# Reading a nanobody interface on a Pseudomonas DUF4440 protein

A glutamate sits among the hydrophobic residues of a helix, offering a binder charge and nonpolar surface side by side. It belongs to our target, a DUF4440 domain-containing protein from Pseudomonas, and the binder is a nanobody. Every structure and outcome here is computed, and none has been measured.

Target sequence: MTTAALNLALQARLDLLQTLWALGDAAGIVAELYTERTEITGAGNDALFQGPAALQALMTEMVEGSRGASIRIDRLRTLGECAAYTWVTWHVLPVQGEAFAMKSLFVWQLTEAGWRIVADMYAEGQINL

Starting nanobody: QVQLQESGGGSVQAGGSLKLSCAASGRPLSLYILGWFRQAPGQDREFVATISVAGRADYADSVKGRFTISRDNAKNTGYLQMNSLKPEDTAVYYCAAESVLYIGPSAKFYYWGQGTQVTVSS

The predicted pose of the binder on its target:
């Protein structure tokens, strides 16, 4: 798979995330974007969220606390044929307060079900590229 | 949105103890950093203690060694154990929460309870 083809494939996964977010479908996000071994943490958070129940709770808070978000790939790097990482910016429209940006490093793995995020490290702010 | 309700306040003699509770509803408390703040009449609200999602506690110097913050995520409740109370601890105590996701208002500790009165007599 070329880097351009991978970029399109990963953007399609993130477009699905945005669609499920707008629908309030936390369970769909967990099923379609993550694995049972996915780990999520970020700035201000000293826990490592992992496992379906923890990710379900986290995604529920996300979709109920916002009207939606757009997610942009700022940079993609491959780690062989079956792994990659992306720097992304989330533009979030919260239910309360002003719009804000989040940035993440996503680590992706090609699974039998397709590309999935296996690690997410998030922080407030955006990446200026 | 998370909603917070404090309880356990009251009147005690100096040297006594009280345990405050902060019951959370609407969201799992496990997604939040929890804090206790207090406000005496005519004073600004002051920081008392925080406890992170993973259970790391930090305290104001004025309460260190006397107060213990804790959380029980299974009961969706936070606590403040207050020992060796002094008259200067007299205040309204507030429970507050901050989402680790930054998915609400950008202010630190955006969610607040109504407060519970603690009065320490000499």
């Amino acid at each position: 798979m070329t880097t351009a083809a991978l970029n399109l494939a990963l953007q399609a996964r993130l477009d699905l995330l945005q669609t499920l977010w707008a629908l309030g479908d936390a369970a769909g996000i967990v099923a379609e974007l993550y694995t049972e071994r996915t780990e999520i943490t970020g700035a201000g958070n000293d826990a490592l969220f992992q496992g379906p129940a923890a990710l379900q709770a986290l995604m529920t808070e996300m979709v109920e606390g916002s009207r939606g978000a757009s997610i942009r790939i700022d940079r993609l790097r491959t780690l062989g044929e079956c792994a990659a990482y992306t720097w992304v910016t989330w533009h979030v429209l919260p239910v309360q307060g002003e719009a804000f940006a989040m940035k993440s490093l996503f680590v992706w793995q090609l699974t039998e079900a397709g590309w999935r995020i296996v690690a997410d490290m998030y922080a407030e702010g955006q990446i200026n590229l | 949105q998370v909603q917070l309700q404090e309880s356990g306040g009251g009147s005690v003699q100096a040297g006594g103890s009280l345990k405050l509770s902060c019951a959370a509803s609407g969201r799992p408390l496990s997604l939040y950093i929890l804090g206790w703040f207090r406000q005496a009449p005519g004073q600004d609200r002051e920081f008392v203690a925080t406890i992170s999602v993973a259970g790391r506690a930090d305290y104001a110097d004025s309460v260190k060694g006397r107060f213990t913050i804790s959380r029980d995520n299974a009961k969706n409740t936070g606590y403040l154990q207050m020992n060796s109370l002094k008259p200067e601890d007299t205040a309204v105590y507030y429970c507050a929460a901050e989402s680790v996701l930054y998915i609400g208002p950008s202010a630190k500790f955006y969610y607040w309870g109504q407060g519970t009165q603690v009065t320490v007599s000499s």

Numbering is sequential along each chain and follows no antibody scheme. That glutamate is target Glu61, met by Arg27, Leu31 and Tyr32 from the nanobody's CDR1 loop. CDR2 hydrogen-bonds to Asp46 in a target loop, while CDR3 reaches across that loop, the helix and the strand bearing Tyr122.

Each trial makes substitutions in the template, the best nanobody so far, and is compared with it. The starting design is the first template.

## Leu101Phe and Ile103Thr

What happens when CDR3 takes Leu101Phe and Ile103Thr? Predicted affinity falls. Leu101 lies against target Leu58, Glu61, Met62 and Tyr122, whereas Ile103 only grazes the target. The variant has no reliable pose. A rigid ring may fit poorly where leucine sits, although the more polar threonine could also contribute.

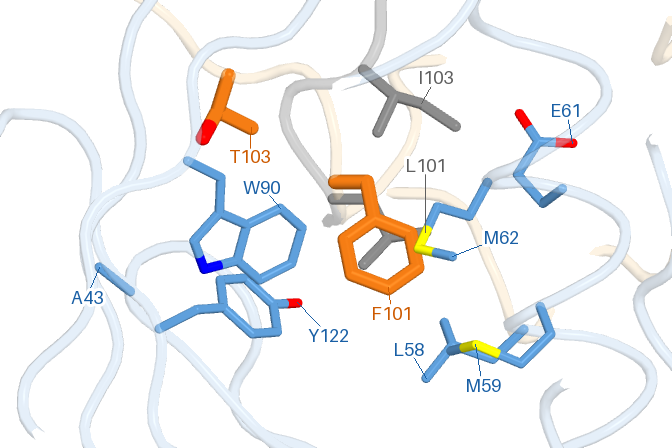
Leu101Phe and Ile103Thr near target Leu58, Glu61, Met62 and Tyr122, with old side chains gray, new ones orange and target residues blue. Each close-up shows one of several predicted models, with close polar atoms joined by dashes; the text follows the consensus of the predictions, so the two can differ.

## Ala57Thr, Val100Pro and Lys108Glu

How does Ala57Thr in CDR2 fare alongside Val100Pro and Lys108Glu in CDR3? The predicted effect is strongly negative, and the pose becomes uncertain. Of the original residues, only Val100 holds steady contacts, touching target Asn45 and Phe49 and hydrogen-bonding through its backbone to Tyr122. Proline restricts the backbone and lacks an amide hydrogen, making it a plausible but unisolated cause.

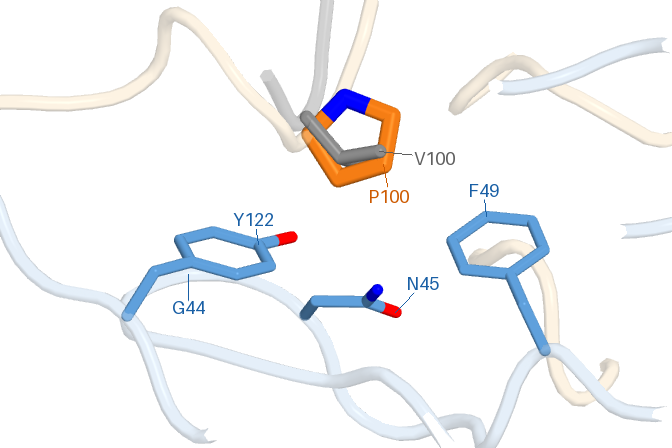
Val100Pro beside target Asn45, Phe49 and Tyr122.

## Val100Ile and Leu101His

What do Val100Ile and Leu101His do to CDR3? They are expected to reduce affinity sharply. No dependable binding geometry emerges. Isoleucine adds bulk where valine meets target Phe49, and histidine brings polar nitrogens to the patch around target Leu58 and Met62. Either could spoil a largely hydrophobic fit.

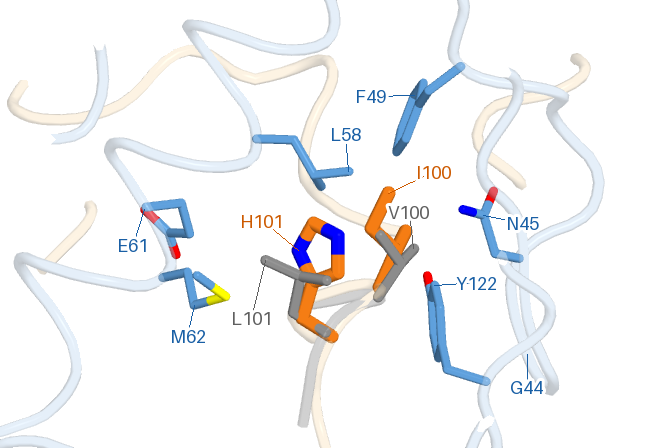
Val100Ile and Leu101His, laid onto the template's pose, near target Phe49, Leu58, Met62 and Tyr122.

## Arg27Ser, Ser30Ile and Ser52Asn

Where does a variant with Arg27Ser and Ser30Ile in CDR1 and Ser52Asn in CDR2 stand? It ranks far lower, and its placement is unresolved. Arg27 forms salt bridges with target Glu61 and Glu64, which a short, neutral serine cannot replace. Ser52 hydrogen-bonds to target Asp46, and Ser30 just brushes target Phe49. Losing the charge pairing is a likely cost, though the CDR2 change may matter too.

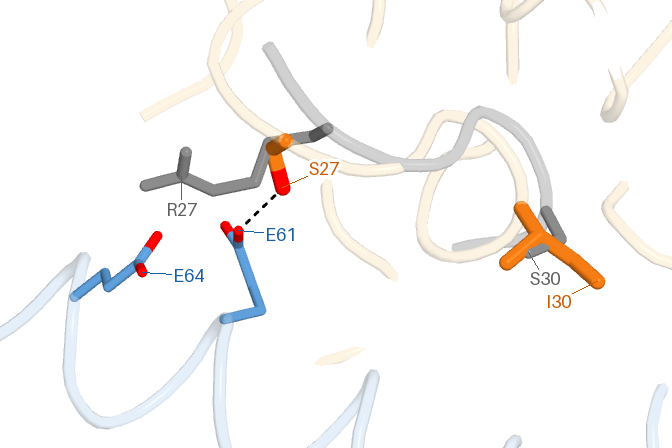
Arg27Ser and Ser30Ile with target Glu61 and Glu64.

## Ser30Trp and Tyr32Lys

What follows from Ser30Trp and Tyr32Lys in CDR1? The pair is predicted to weaken binding greatly, leaving no trustworthy pose. Tyr32 both rests against target Glu61 and hydrogen-bonds to it. Lysine offers a complementary charge but lacks the ring's shape, while tryptophan may crowd the spot beside target Phe49.

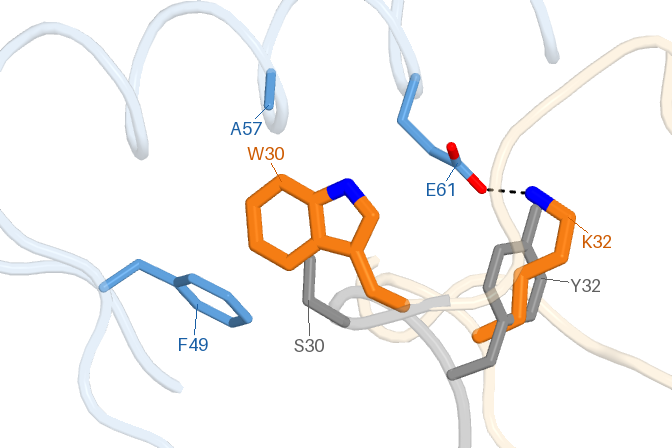
Ser30Trp and Tyr32Lys near target Phe49, Ala57 and Glu61.

## Val100Pro and Tyr102Asn

How does CDR3 respond to Val100Pro with Tyr102Asn? Predicted affinity drops. Pro100 gives up valine's contacts with target Phe49 and Tyr122, lying instead against Leu58 and Glu61 with a backbone hydrogen bond to Asn45. Tyr102 touches target Ala43 and Met102 and hydrogen-bonds to the Ala43 backbone, but asparagine merely skims Ala43 and Gly44.

The nanobody's Leu101 takes over the backbone bond to target Tyr122, and its Leu31 loses target Leu58 and Glu61. Despite some new contacts elsewhere, the rearranged CDR3 seems to cost CDR1 part of its hold on the helix.

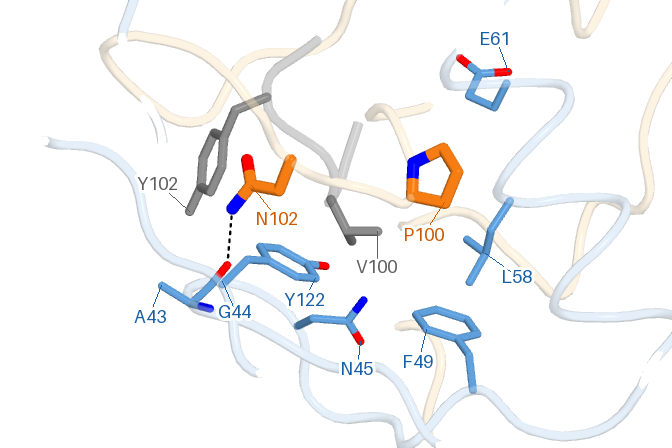
Val100Pro and Tyr102Asn among target Ala43, Asn45, Phe49, Leu58, Glu61 and Tyr122.

## Glu98Arg and Val100Pro

And if Val100Pro is paired with Glu98Arg, also in CDR3? This variant ranks lower, with no settled pose. The nanobody's Glu98 has no lasting target contact, so any effect of reversing its charge may be indirect. Proline at 100 now recurs in losing variants with different partners, which suggests that it suits this backbone poorly.

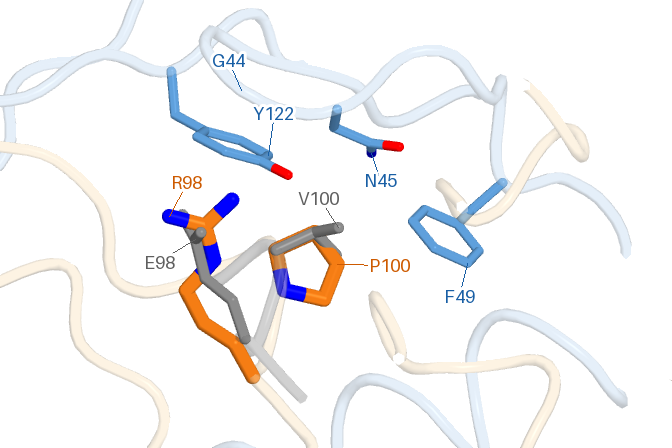
Glu98Arg and Val100Pro, with target Asn45, Phe49 and Tyr122.

## Tyr32Asn, Val100Ala and Leu101Arg

What comes of Tyr32Asn in CDR1 with Val100Ala and Leu101Arg in CDR3? Predicted affinity falls steeply, and the complex cannot be modelled with confidence. Asparagine removes the ring at target Glu61, alanine offers less surface to Phe49, and arginine brings charge toward Leu58 and Met62. With all these contacts disturbed together, no single substitution can be blamed.

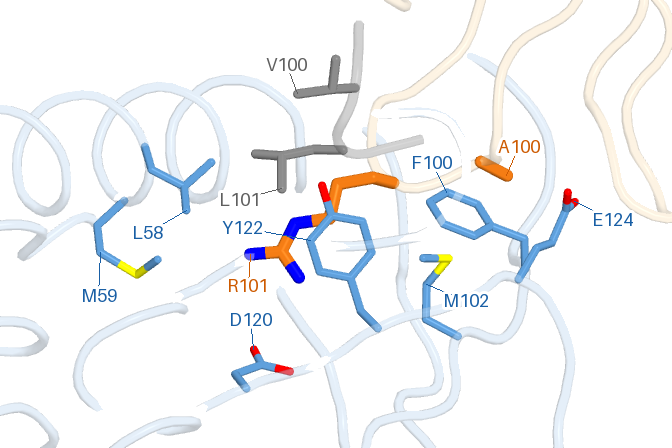
Val100Ala and Leu101Arg, with target Leu58, Met59, Asp120 and Tyr122.

## Arg27Pro and Tyr32Val

How do Arg27Pro and Tyr32Val play out in CDR1? They are expected to reduce affinity by a wide margin. The pose is again in doubt. Neither new side chain can form a salt bridge or a hydrogen bond, so target Glu61 and Glu64 presumably lose their polar partners in this loop.

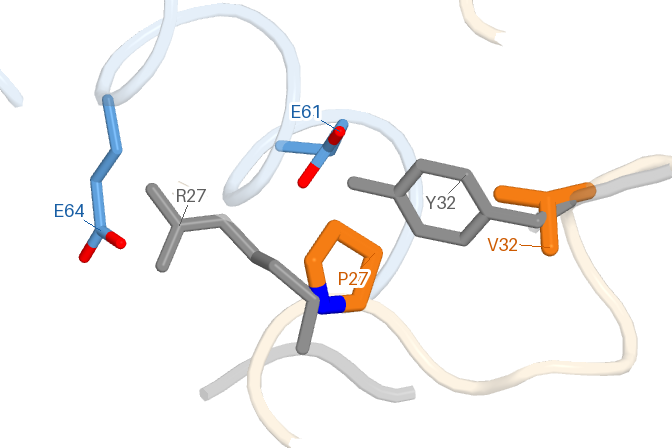
Arg27Pro and Tyr32Val, laid onto the template's pose, with target Glu61 and Glu64.

## Ser52Arg, Ala54Ile and Ile103Phe

What is the result of Ser52Arg and Ala54Ile in CDR2 plus Ile103Phe in CDR3? The variant ranks much lower and finds no convincing pose. Small residues line target Asp46, Ser52 bonding through its side chain and Ala54 through its backbone. Arginine and branched isoleucine may obstruct that close approach, even though arginine's charge complements aspartate. Phenylalanine also adds bulk at the lightly engaged position 103.

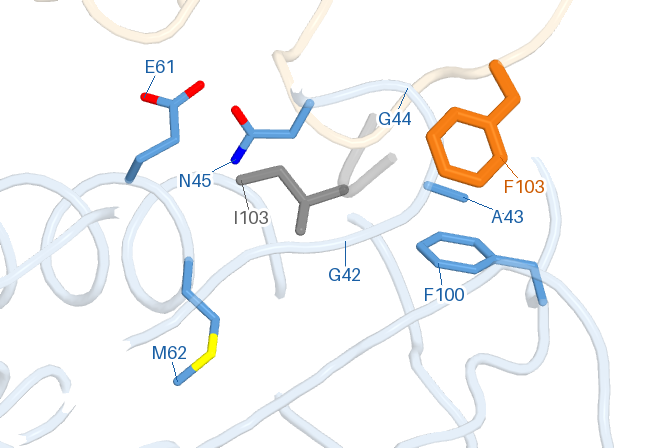
Ile103Phe, laid onto the template's pose, near target Ala43, Glu61, Met62 and Phe100.

## Ala54Asn, Tyr102Asp and Ser106Arg

What about Ala54Asn in CDR2 with Tyr102Asp and Ser106Arg in CDR3? Predicted affinity rises, and this variant becomes the template. Asn54 keeps alanine's contacts with target Asp46 and adds a side-chain hydrogen bond to that residue's backbone. Arg106 lies against target Phe100, where serine had no steady partner; arginine's flat, charged tip often pairs well with aromatic rings. Asp102 abandons tyrosine's contacts altogether.

The pose shifts as well. The nanobody's Ile103 gains target Tyr122, Pro105 gains Phe100 and Ile33 gains Asn45, while Leu31 loses Leu58, Val53 loses Phe49 and Leu101 loses Tyr122. The benefit could come from the new side-chain contacts, the repositioning or both.

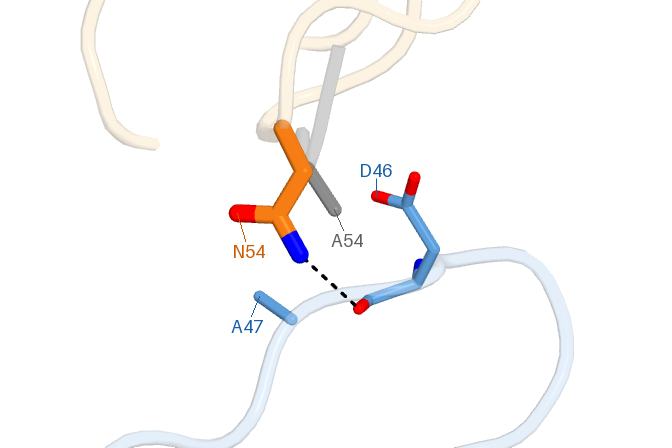
Ala54Asn beside target Asp46 and Ala47.

## Ile103Val and Tyr110Arg

How does the new template take Ile103Val and Tyr110Arg in CDR3? The pair is predicted to strengthen binding greatly, and both substitutions join the template. Val103 keeps isoleucine's contacts with target Tyr122, Ala123 and Glu124 but no longer reaches Met102. Arg110 has no steady partner, whereas tyrosine touched target Gln96.

Elsewhere, the nanobody's Leu31 regains target Leu58 and Val53 makes a backbone hydrogen bond to Asp46, while Ile33 and Pro105 lose their recent contacts. The smaller valine may let the nanobody settle better, but the contacts do not explain so large a gain.

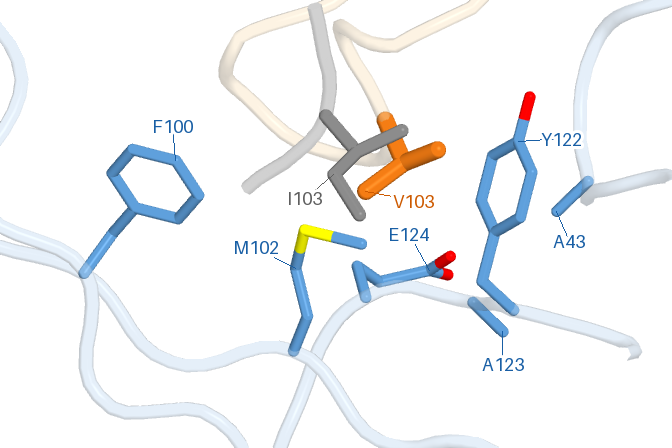
Ile103Val with target Met102, Tyr122, Ala123 and Glu124.

## Pro28Trp and Ile33Tyr

What do Pro28Trp and Ile33Tyr bring to CDR1? Their predicted effect is heavily negative, with no reliable pose. Pro28 only grazes target Ala57, as Ile33 does Gly44 and Asn45. Light contact need not mean spare room: the aromatic rings may crowd the interface, or removing proline may loosen the loop.

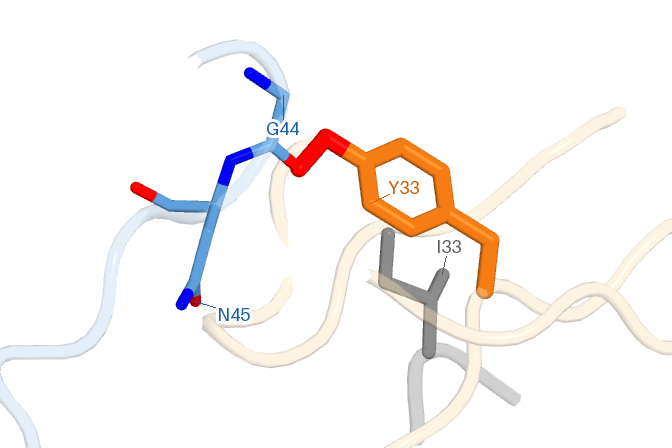
Ile33Tyr near target Gly44 and Asn45.

## Asn54Arg, Val100Gln and Arg106Phe

Where do Asn54Arg in CDR2 and Val100Gln and Arg106Phe in CDR3 leave the design? It ranks far lower, and its position on the target is uncertain. Arginine is probably too long to reproduce asparagine's bond to the target Asp46 backbone. Glutamine puts a polar group by target Phe49, and phenylalanine removes the charge next to target Phe100. Any of these could contribute.

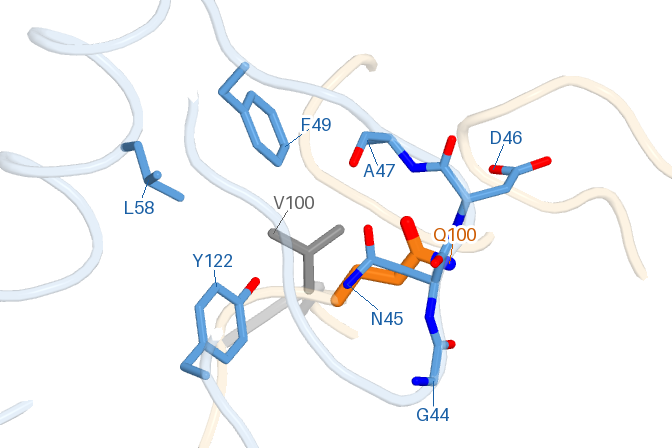
Val100Gln, laid onto the template's pose, near target Asn45, Phe49 and Tyr122.

## Leu31Ile, Val103Phe and Arg106Phe

What happens with Leu31Ile in CDR1 and Val103Phe and Arg106Phe in CDR3? Predicted affinity falls sharply. Ile31 retains leucine's partners, target Phe49, Ala57, Leu58 and Glu61, and Phe103 adds target Met102 to valine's contacts. Phe106, however, loses target Phe100, and the nanobody's Val53 loses its backbone bond to Asp46. Those losses, or strain from the larger ring at 103, may outweigh new contacts such as Arg27 with target Thr60.

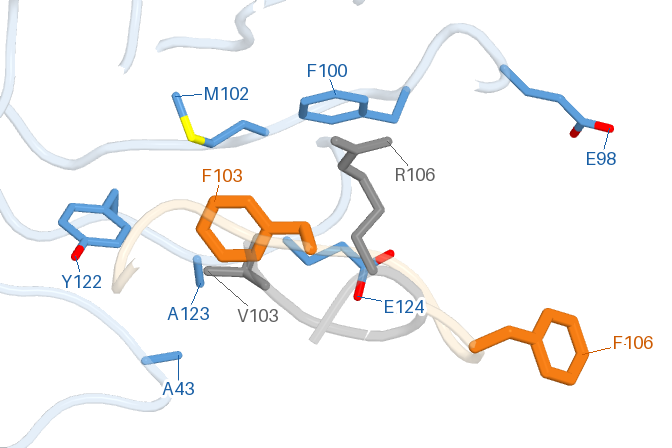
Val103Phe and Arg106Phe near target Phe100, Met102, Tyr122 and Glu124.

## What this target wants

The best design carries Ala54Asn, Tyr102Asp, Ile103Val, Ser106Arg and Tyr110Arg. It ranks far above the starting nanobody, and its interface is predicted with confidence.

Final nanobody: QVQLQESGGGSVQAGGSLKLSCAASGRPLSLYILGWFRQAPGQDREFVATISVNGRADYADSVKGRFTISRDNAKNTGYLQMNSLKPEDTAVYYCAAESVLDVGPRAKFRYWGQGTQVTVSS

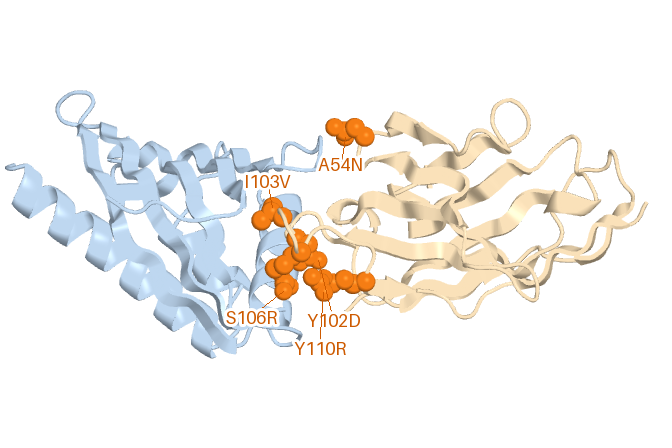
The whole final complex, with the target pale blue, the nanobody pale orange and side chains that differ from the start as orange spheres.

Because every trial combines substitutions, the preferences at individual positions are inferences. At the target's helix, the predictions favor a positive Arg27 for Glu61 and Glu64, hydrogen bonds from Tyr32 and Ser99 to Glu61, and leucines at 31 and 101 against Leu58 and its neighbors. At the target's loop, they favor compact residues that hydrogen-bond to Asp46: Ser52, Asn54 and, through its backbone, Val53.

Toward the target's strands, they favor Val100, which touches Phe49 while bonding through its backbone to Tyr122, a small hydrophobic Val103 along Tyr122 to Glu124, and Arg106 against Phe100. The tyrosines at nanobody positions 102 and 110 appear dispensable.

The predictions disfavor stripping Glu61 of its polar partners, placing proline at 100, putting polar or aromatic side chains at 101, crowding Asp46, and adding large rings at 28, 30, 33 or 103.